# Reshaping a minibinder against a bacterial four helix bundle protein

The target was a bacterial four helix bundle protein. Its largely helical site combined a hydrophobic patch of methionines, threonines and aromatic rings with a neighbouring acidic stretch.

Target sequence: MDDSRLESTGRVPVSKNADLKLRTKSYAIRIVKLVESLPRSVTAGTMGKQLLRCGTSVAANYRAACRSRSNADFIAKMGIVEEEADESVFWIEMLVETNQIKQALVADLLDEGSQLTAICVSSINTARGKKR

Starting minibinder, 64 residues: SKLEEFRQLYRIFKRQLRAYEKSSKSKGKNSKKVRRRFSRRTRKVLKFLIKKLEKEIKELEKKQ

Predicted starting complex, target first:
Amino acid sequence: MDDSRLESTGRVPVSKNADLKLRTKSYAIRIVKLVESLPRSVTAGTMGKQLLRCGTSVAANYRAACRSRSNADFIAKMGIVEEEADESVFWIEMLVETNQIKQALVADLLDEGSQLTAICVSSINTARGKKR
Amino acid sequence: SKLEEFRQLYRIFKRQLRAYEKSSKSKGKNSKKVRRRFSRRTRKVLKFLIKKLEKEIKELEKKQ
């Protein structure tokens, strides 16, 4: 597990934005690999197309949120990230329920998608000043 | 059998569409414009899958 001294330069804990940029990109790549592994059927193909779109959109929109020019812009872009992450979890769950993939193979991915969704909710609430 | 498999998928998608529509009816917030757009797309996809399965089931039933 720990070639991480050589990989510590690839883990940059300097800022939350950098951590989440890497985390959302990794999530998107895992989604791409999952979609490429799906059975070739209309059912799996249709759901896979949706999963590919929303899963990769998580990373793209988070990157855009990091470049937001105002608090309102940030909230709007993070709302998109939240919805895309939540939708990706939904489609993974649908693939499991319809026996297109085994839950054991995606348990960690589902957990990550759920965590990313929760992080987006928390970020939006903080940006809105929920402490009042 | 393939007919039984398609009937099972049909029931799953119908159940999910019902649950999805029920949830969205109870949450009418104006700050939810982005969520309404995503919800509409998901319902459209579920309806497409259901319609496709209805056609496949009818075709297989004719062969019995």
């Amino acid at each position: 597990m720990d070639d991480s001294r050589l990989e510590s330069t690839g883990r940059v804990p300097v800022s939350k934005n950098a951590d989440l940029k890497l985390r959302t990109k990794s999530y998107a790549i895992r989604i791409v690999k999952l979609v490429e592994s799906l059975p070739r059927s209309v059912t799996a193909g249709t759901m896979g197309k949706q999963l590919l779109r929303c899963g990769t959109s998580v990373a793209a929109n988070y990157r855009a949120a990091c470049r937001s020019r105002s608090n309102a812009d940030f909230i709007a872009k993070m709302g998109i990230v939240e919805e895309e992450a939540d939708e990706s979890v939904f489609w993974i769950e649908m693939l499991v329920e319809t026996n297109q993939i085994k839950q054991a193979l995606v348990a960690d991915l589902l957990d990550e998608g759920s965590q990313l969704t929760a992080i987006c909710v928390s970020s939006i609430n903080t940006a809105r000043g929920k402490k009042r | 059998s393939k007919l039984e498999e398609f009937r099972q998928l049909y029931r799953i998608f119908k159940r999910q569409l019902r649950a999805y529509e029920k949830s969205s009816k109870s949450k009418g917030k104006n700050s939810k414009k982005v969520r309404r757009r995503f919800s509409r797309r998901t319902r459209k996809v579920l309806k497409f899958l259901i319609k496709k399965l209805e056609k496949e089931i009818k075709e297989l039933e004719k062969k019995q």

The binder's first helix lay against target Met47, Met94, Glu97 and Thr98. Its second ran from target Glu83 across Phe90 and Trp91 to Thr46 and Val42. Every swap was made in the binder, on the running best, which was initially the starting sequence. All structures and effects were computed, and none was measured by experiment.

## 1. Gln16→Trp + Arg41→Glu + Lys52→Met

For this variant, predicted affinity fell relative to the running best. Trp16 kept the hydrogen bond to target Glu97 and reached Phe90, Glu41 removed a like-charge pairing with target Arg53, and Met52 stayed on target Val42. However, Phe13 lost target Thr43 and Leu46 lost target Trp91, suggesting that local gains had disturbed packing elsewhere.

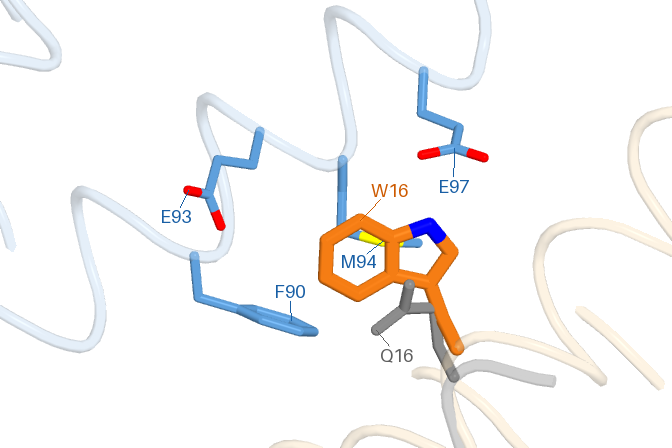
Gln16→Trp beside target Phe90, Met94 and Glu97, with the old side chain gray, the new one orange and target residues blue. Throughout, dashed lines are the polar contacts of just the one model drawn; some don't hold up in repeat predictions, and the text doesn't count them.

## 2. Leu9→Ile + Phe13→Met + Phe38→Gly

Engineered into the running best, these swaps roughly preserved predicted binding and were not kept. Ile9 still met target Thr98, while Gly38 gave up target Glu83. Met13 lost target Thr43 and Thr98 but held Met47 and Met94, perhaps the more important partners.

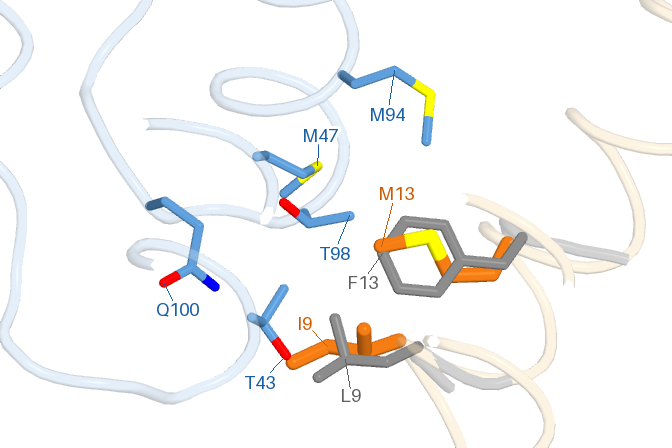
Phe13→Met + Leu9→Ile near target Met47, Met94 and Thr98.

## 3. Gln16→Leu + Leu49→Ile

With these swaps, the complex was expected to be far less stable. Leu16 still touched target Met94 but could not hydrogen bond to Glu97, which also lost its contacts with binder Ile12 and Arg15. Ile49 added target Thr43, apparently too little compensation.

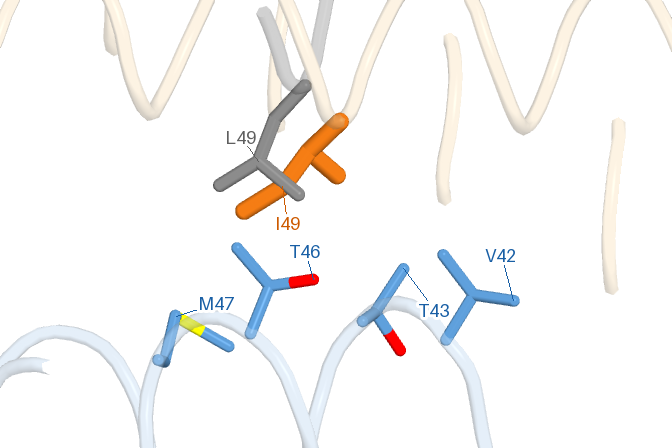
Leu49→Ile near target Thr43 and Thr46.

## 4. Phe38→Asn + Val45→Leu + Phe48→Thr

Carrying these swaps, the binder formed a much weaker modelled interaction than the running best. Asn38 traded packing on target Glu83 for a hydrogen bond to Glu87. Thr48 left target Thr46, which the longer Leu45 now reached. Crowding at position 45 was a possible cause, though it was not tested alone.

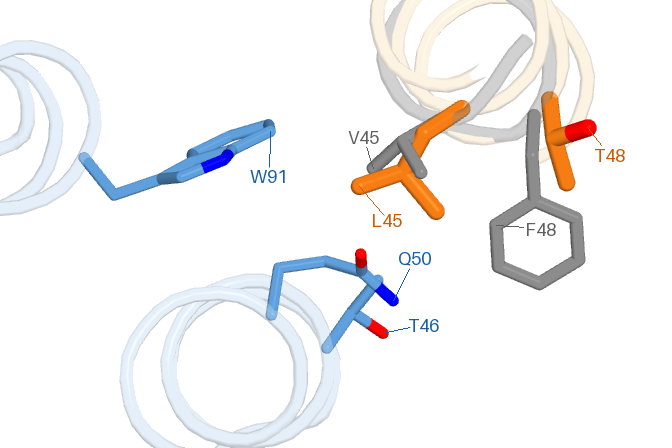
Val45→Leu + Phe48→Thr beside target Thr46, Gln50 and Trp91.

## 5. Gln16→Asn + Thr42→Ile

Predicted affinity rose for this variant, which became the running best. On the second helix, Ile42 kept target Phe90 and Trp91 and added Glu87. Replacing a hydroxyl with hydrocarbon plausibly suited those aromatic rings. The shorter Asn16 stayed on target Met94 without the hydrogen bond to Glu97, and the two contributions could not be separated.

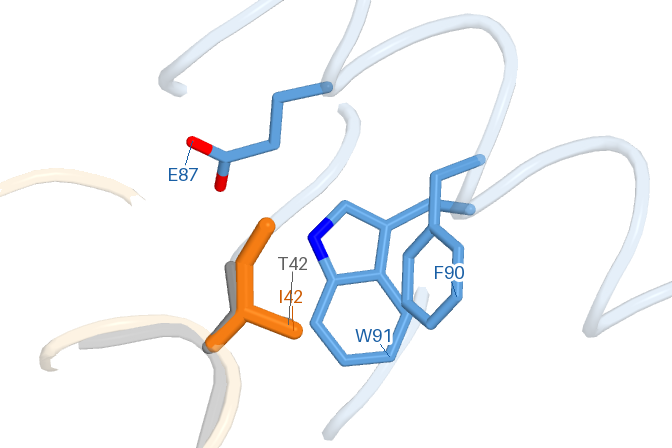
Thr42→Ile beside target Glu87, Phe90 and Trp91.

## 6. Phe38→Lys + Lys52→His + Lys63→Ala

Introduced into the running best, these swaps tightened predicted binding and were carried forward. Phe38 had rested on target Ile80, Glu83 and Glu84, whereas Lys38 formed salt bridges with target Glu83 and Asp86. A positive charge probably suited this acidic stretch better than a ring. His52 remained on target Val42, and position 63 stayed outside the interface.

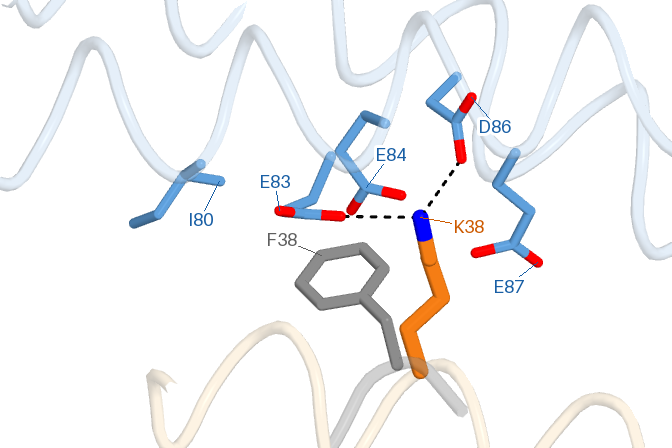
Phe38→Lys near target Glu83, Asp86 and Glu87.

## 7. Arg35→His + Ile42→Leu + Leu49→Lys

Once the binder acquired these swaps, the predicted complex was far less stable. No reliable binding arrangement emerged, so the new contacts were unknown. The replaced residues had held target Glu83, Phe90, Trp91 and Thr46, so several supports along the second helix may have failed together.

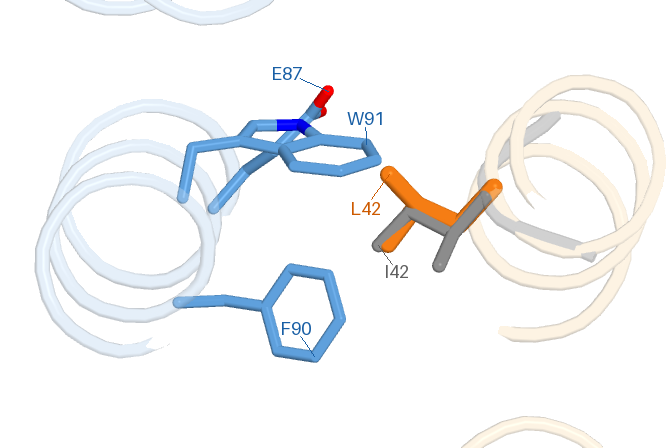
Ile42→Leu, overlaid on the earlier design's pose, beside target Glu87, Phe90 and Trp91.

## 8. Leu9→Trp + Ile12→Thr + Phe13→Tyr

With these swaps, the modelled interaction about matched that of the running best, which was retained. Trp9 picked up target Thr43 as Tyr13 released it, and Thr12 exchanged target Thr98 for Met94. Tyr13 still covered both target methionines, so the first helix seemed mainly to redistribute its packing.

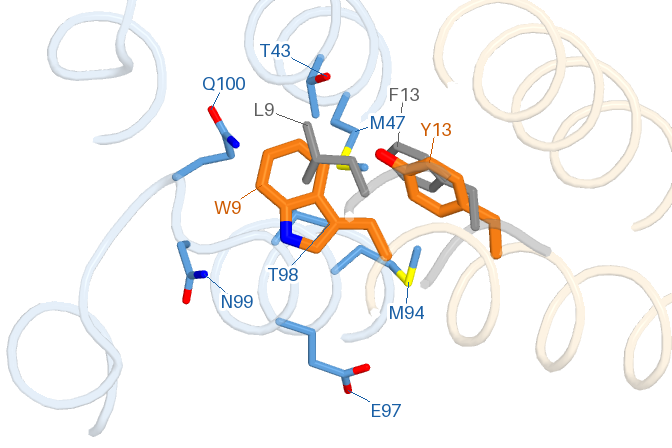
Phe13→Tyr + Leu9→Trp near target Thr43, Met47, Met94 and Thr98.

## 9. Lys32→Pro + Ser39→Ile + Leu53→Ala

For this variant, computed affinity stayed about level, and the swaps were dropped. Pro32 removed a positive loop charge near target Arg128, Ala53 lost a glancing contact with target Thr43, and position 39 still had no steady partner. All three positions appeared peripheral.

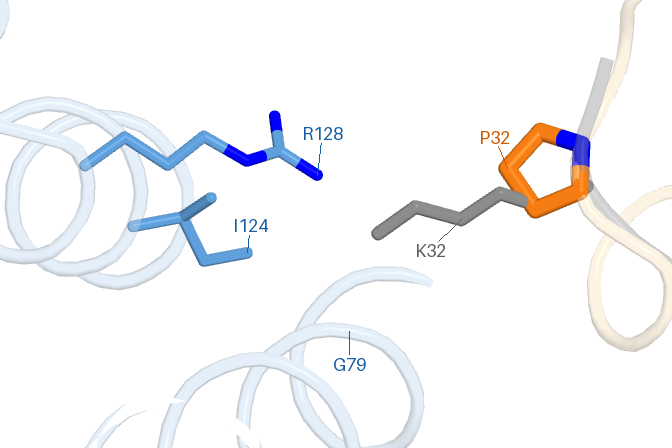
Lys32→Pro near target Gly79 and Arg128.

## 10. Ile12→Met + Asn16→Ala + Leu49→Pro

Built into the running best, these swaps greatly loosened predicted binding. The binder sat differently: Met12 lost target Glu97, Ala16 lost target Met94, and Pro49 moved from target Thr46 to Gln50 and Trp91. Proline lacks the backbone hydrogen that helices use for bonding and may have distorted the second helix.

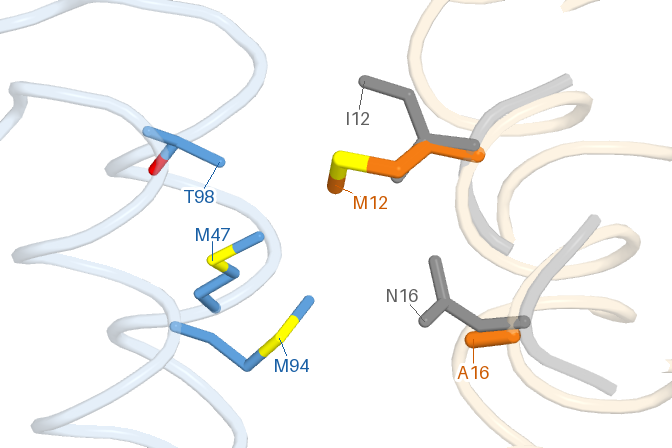
Ile12→Met + Asn16→Ala near target Met94 and Thr98, with the old binder overlaid on the new pose.

## 11. Arg15→Asn + Phe48→Met

Given these swaps, the complex was expected to be about as stable as before, and neither was kept. Asn15 lost the salt bridge to target Glu97, and Met48 left target Val42 and Thr46. These contacts seemed dispensable, although new packing of Leu49 on target Thr43 may have compensated.

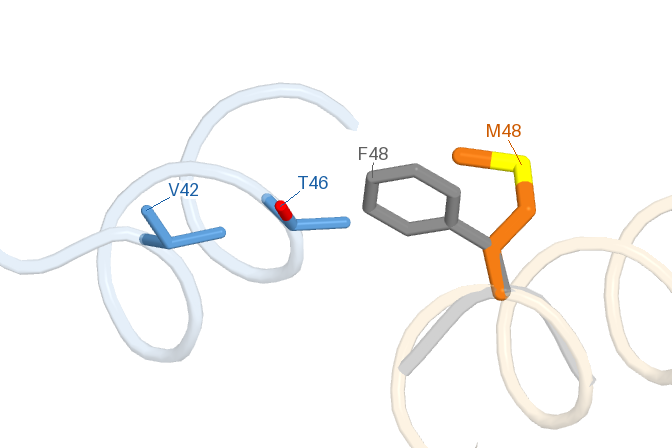
Phe48→Met near target Val42 and Thr46.

## 12. Ile12→Ser + Phe13→Ser + Val34→Tyr

Bearing these swaps, the binder made a far weaker predicted interaction. Ser12 hydrogen bonded to target Glu97, and Tyr34 to target Glu84. Yet Ser13 only grazed target Met94, where phenylalanine had also covered Thr43, Met47 and Thr98. The new polar bonds probably could not replace that hydrophobic burial.

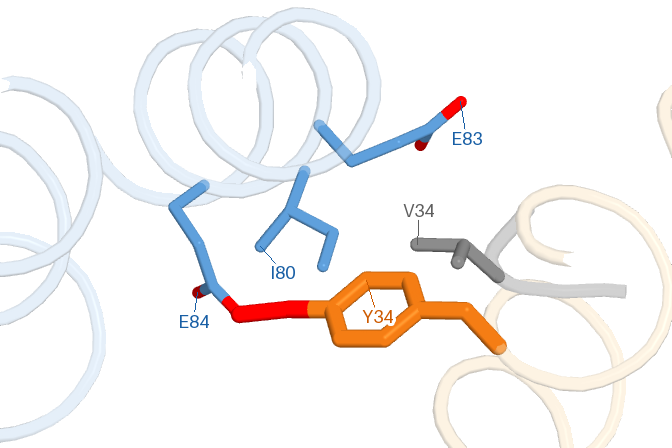
Val34→Tyr beside target Ile80, Glu83 and Glu84.

## 13. Phe13→Trp + Phe48→Leu

For this variant, predicted affinity fell sharply. Trp13 lost target Thr43, its neighbour Ile12 lost target Thr98, and Leu48 left target Val42 and Thr46. Design 11 had tolerated that last loss, so an oversized ring at position 13 was the likelier cause.

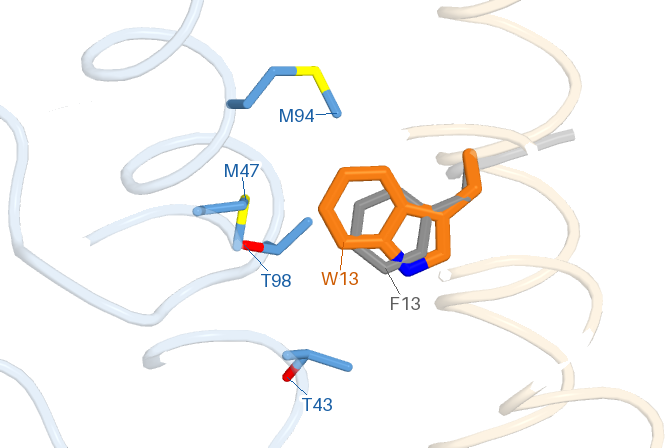
Phe13→Trp among target Thr43, Met47, Met94 and Thr98.

## 14. Lys32→Glu + Arg35→Lys + Leu53→Thr

Placed in the running best, these swaps left predicted binding about unchanged and were not adopted. Position 32 exchanged one like-charge neighbour, target Arg128, for another, Glu83. Lys35 touched target Glu83 without arginine's salt bridge, and Thr53 no longer brushed target Thr43. Neither loss appeared costly.

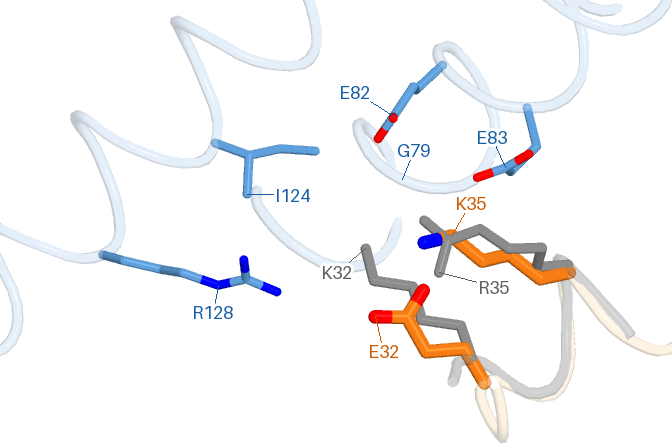
Arg35→Lys + Lys32→Glu near target Glu83 and Arg128.

## 15. Phe13→Trp + Arg35→Lys + Leu46→Tyr

With these swaps, the complex was predicted to be much less stable. The binder could not be placed reliably, so no new contacts explained the result. Since design 14 had tolerated Lys35, the likelier problem was added bulk, either at position 13 or where Leu46 had met target Trp91.

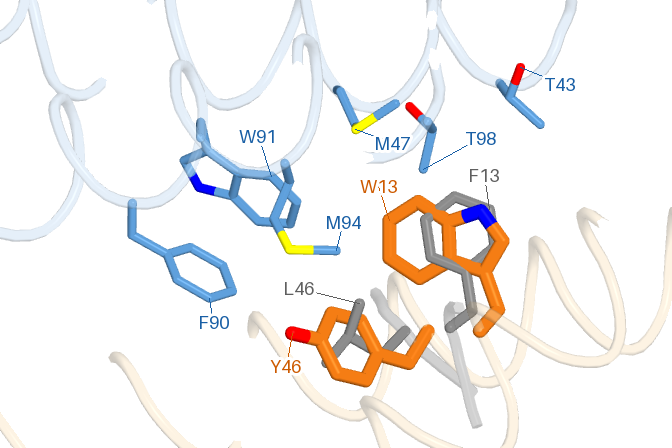
Phe13→Trp + Leu46→Tyr with target Met47, Phe90, Trp91 and Met94.

## 16. Ile12→Pro + Lys38→Tyr + Leu46→Val

Carrying these swaps, the binder formed a weaker modelled interaction. Tyr38 and Val46 both shifted onto target Phe90. The salt bridges from binder positions 35 and 38 disappeared, although Arg37 formed others with target Asp86 and Glu93. Pro12 kept isoleucine's contacts but may have strained the first helix.

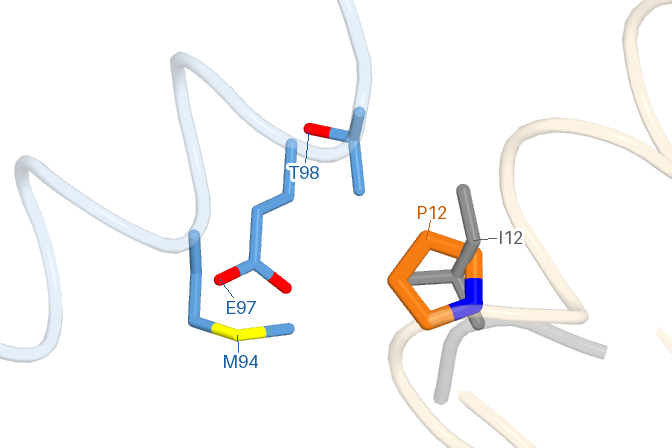
Ile12→Pro beside target Glu97 and Thr98.

## 17. Tyr20→Ala + Arg35→Tyr + Glu59→Ala

Computed affinity rose for this variant, making it the running best. Ala20 gave up target Phe90, Tyr35 lay against target Glu83 without the former salt bridge, and position 59 remained outside the interface. Ile42 also lost target Trp91. These contacts did not explain the gain.

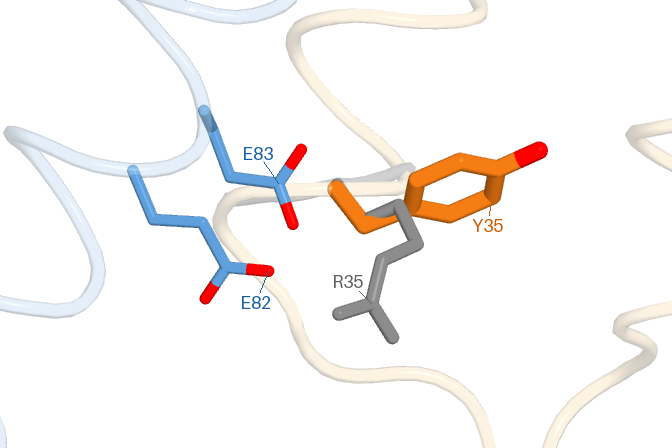
Arg35→Tyr beside target Glu82 and Glu83.

## 18. Gln8→Arg + Val34→Ala

Engineered into the running best, this pair roughly preserved predicted binding and was not kept. Position 8 had no steady partner before or after. Ala34 still reached target Ile80 and Glu83, suggesting that a methyl group sufficed there.

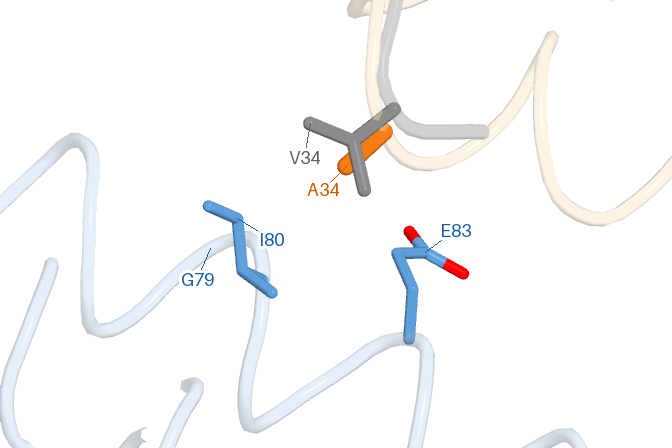
Val34→Ala beside target Ile80 and Glu83.

## 19. Asn16→Trp + Arg41→Gln + Phe48→His

Once the binder acquired these swaps, the complex was expected to be far less stable. Gln41 lost the salt bridge that arginine by then made with target Glu87, and His48 only skimmed target Thr46. Lys38 traded its bridge to target Asp86 for Glu84 and Glu87. As in design 1, Trp16 gained target Phe90 while Arg41 was removed, so either change could have been responsible.

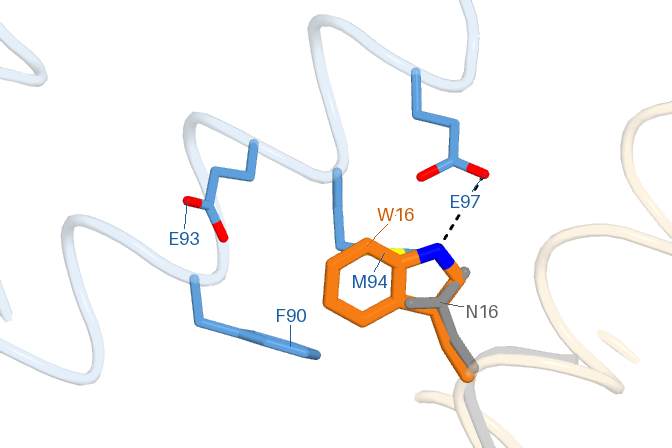
Asn16→Trp beside target Phe90, Met94 and Glu97.

## The resulting binder

Design 17 was the best overall, with far better predicted binding than the start and a confidently modelled interface. It carried Gln16→Asn + Tyr20→Ala + Arg35→Tyr + Phe38→Lys + Thr42→Ile + Lys52→His + Glu59→Ala + Lys63→Ala.

Final sequence: SKLEEFRQLYRIFKRNLRAAEKSSKSKGKNSKKVYRRKSRRIRKVLKFLIKHLEKEIKALEKAQ

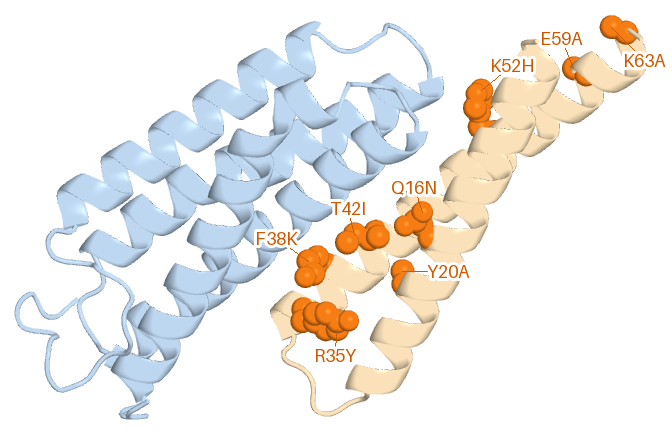
The final complex, with the target pale blue, the binder pale orange and side chains that differ from the start as orange spheres.

## What the target wanted from a binder

Because swaps came in groups, individual preferences were inferred. On the first helix, the predictions favored Phe13 against target Met47 and Met94, with methionine or tyrosine tolerated. Position 16 suited a modest amide, and in the final model Asn16 both touched target Met94 and hydrogen bonded to Glu97.

On the second helix, they favored aliphatic side chains over the hydrophobic patch: Ile42 on target Phe90, Val45 and Leu46 on target Trp91, and Leu49 on target Thr46. The acidic stretch suited positive charges, with Lys38 bridging to target Glu83 and Asp86, and Arg41 to target Glu87.

The predictions disfavored designs with serine or tryptophan at binder position 13, tryptophan, leucine or alanine at 16, loss of Arg41, or proline within either helix. Overall, they favored side chains matched to the local size and charge of the site over bulkier ones that simply reached more of it.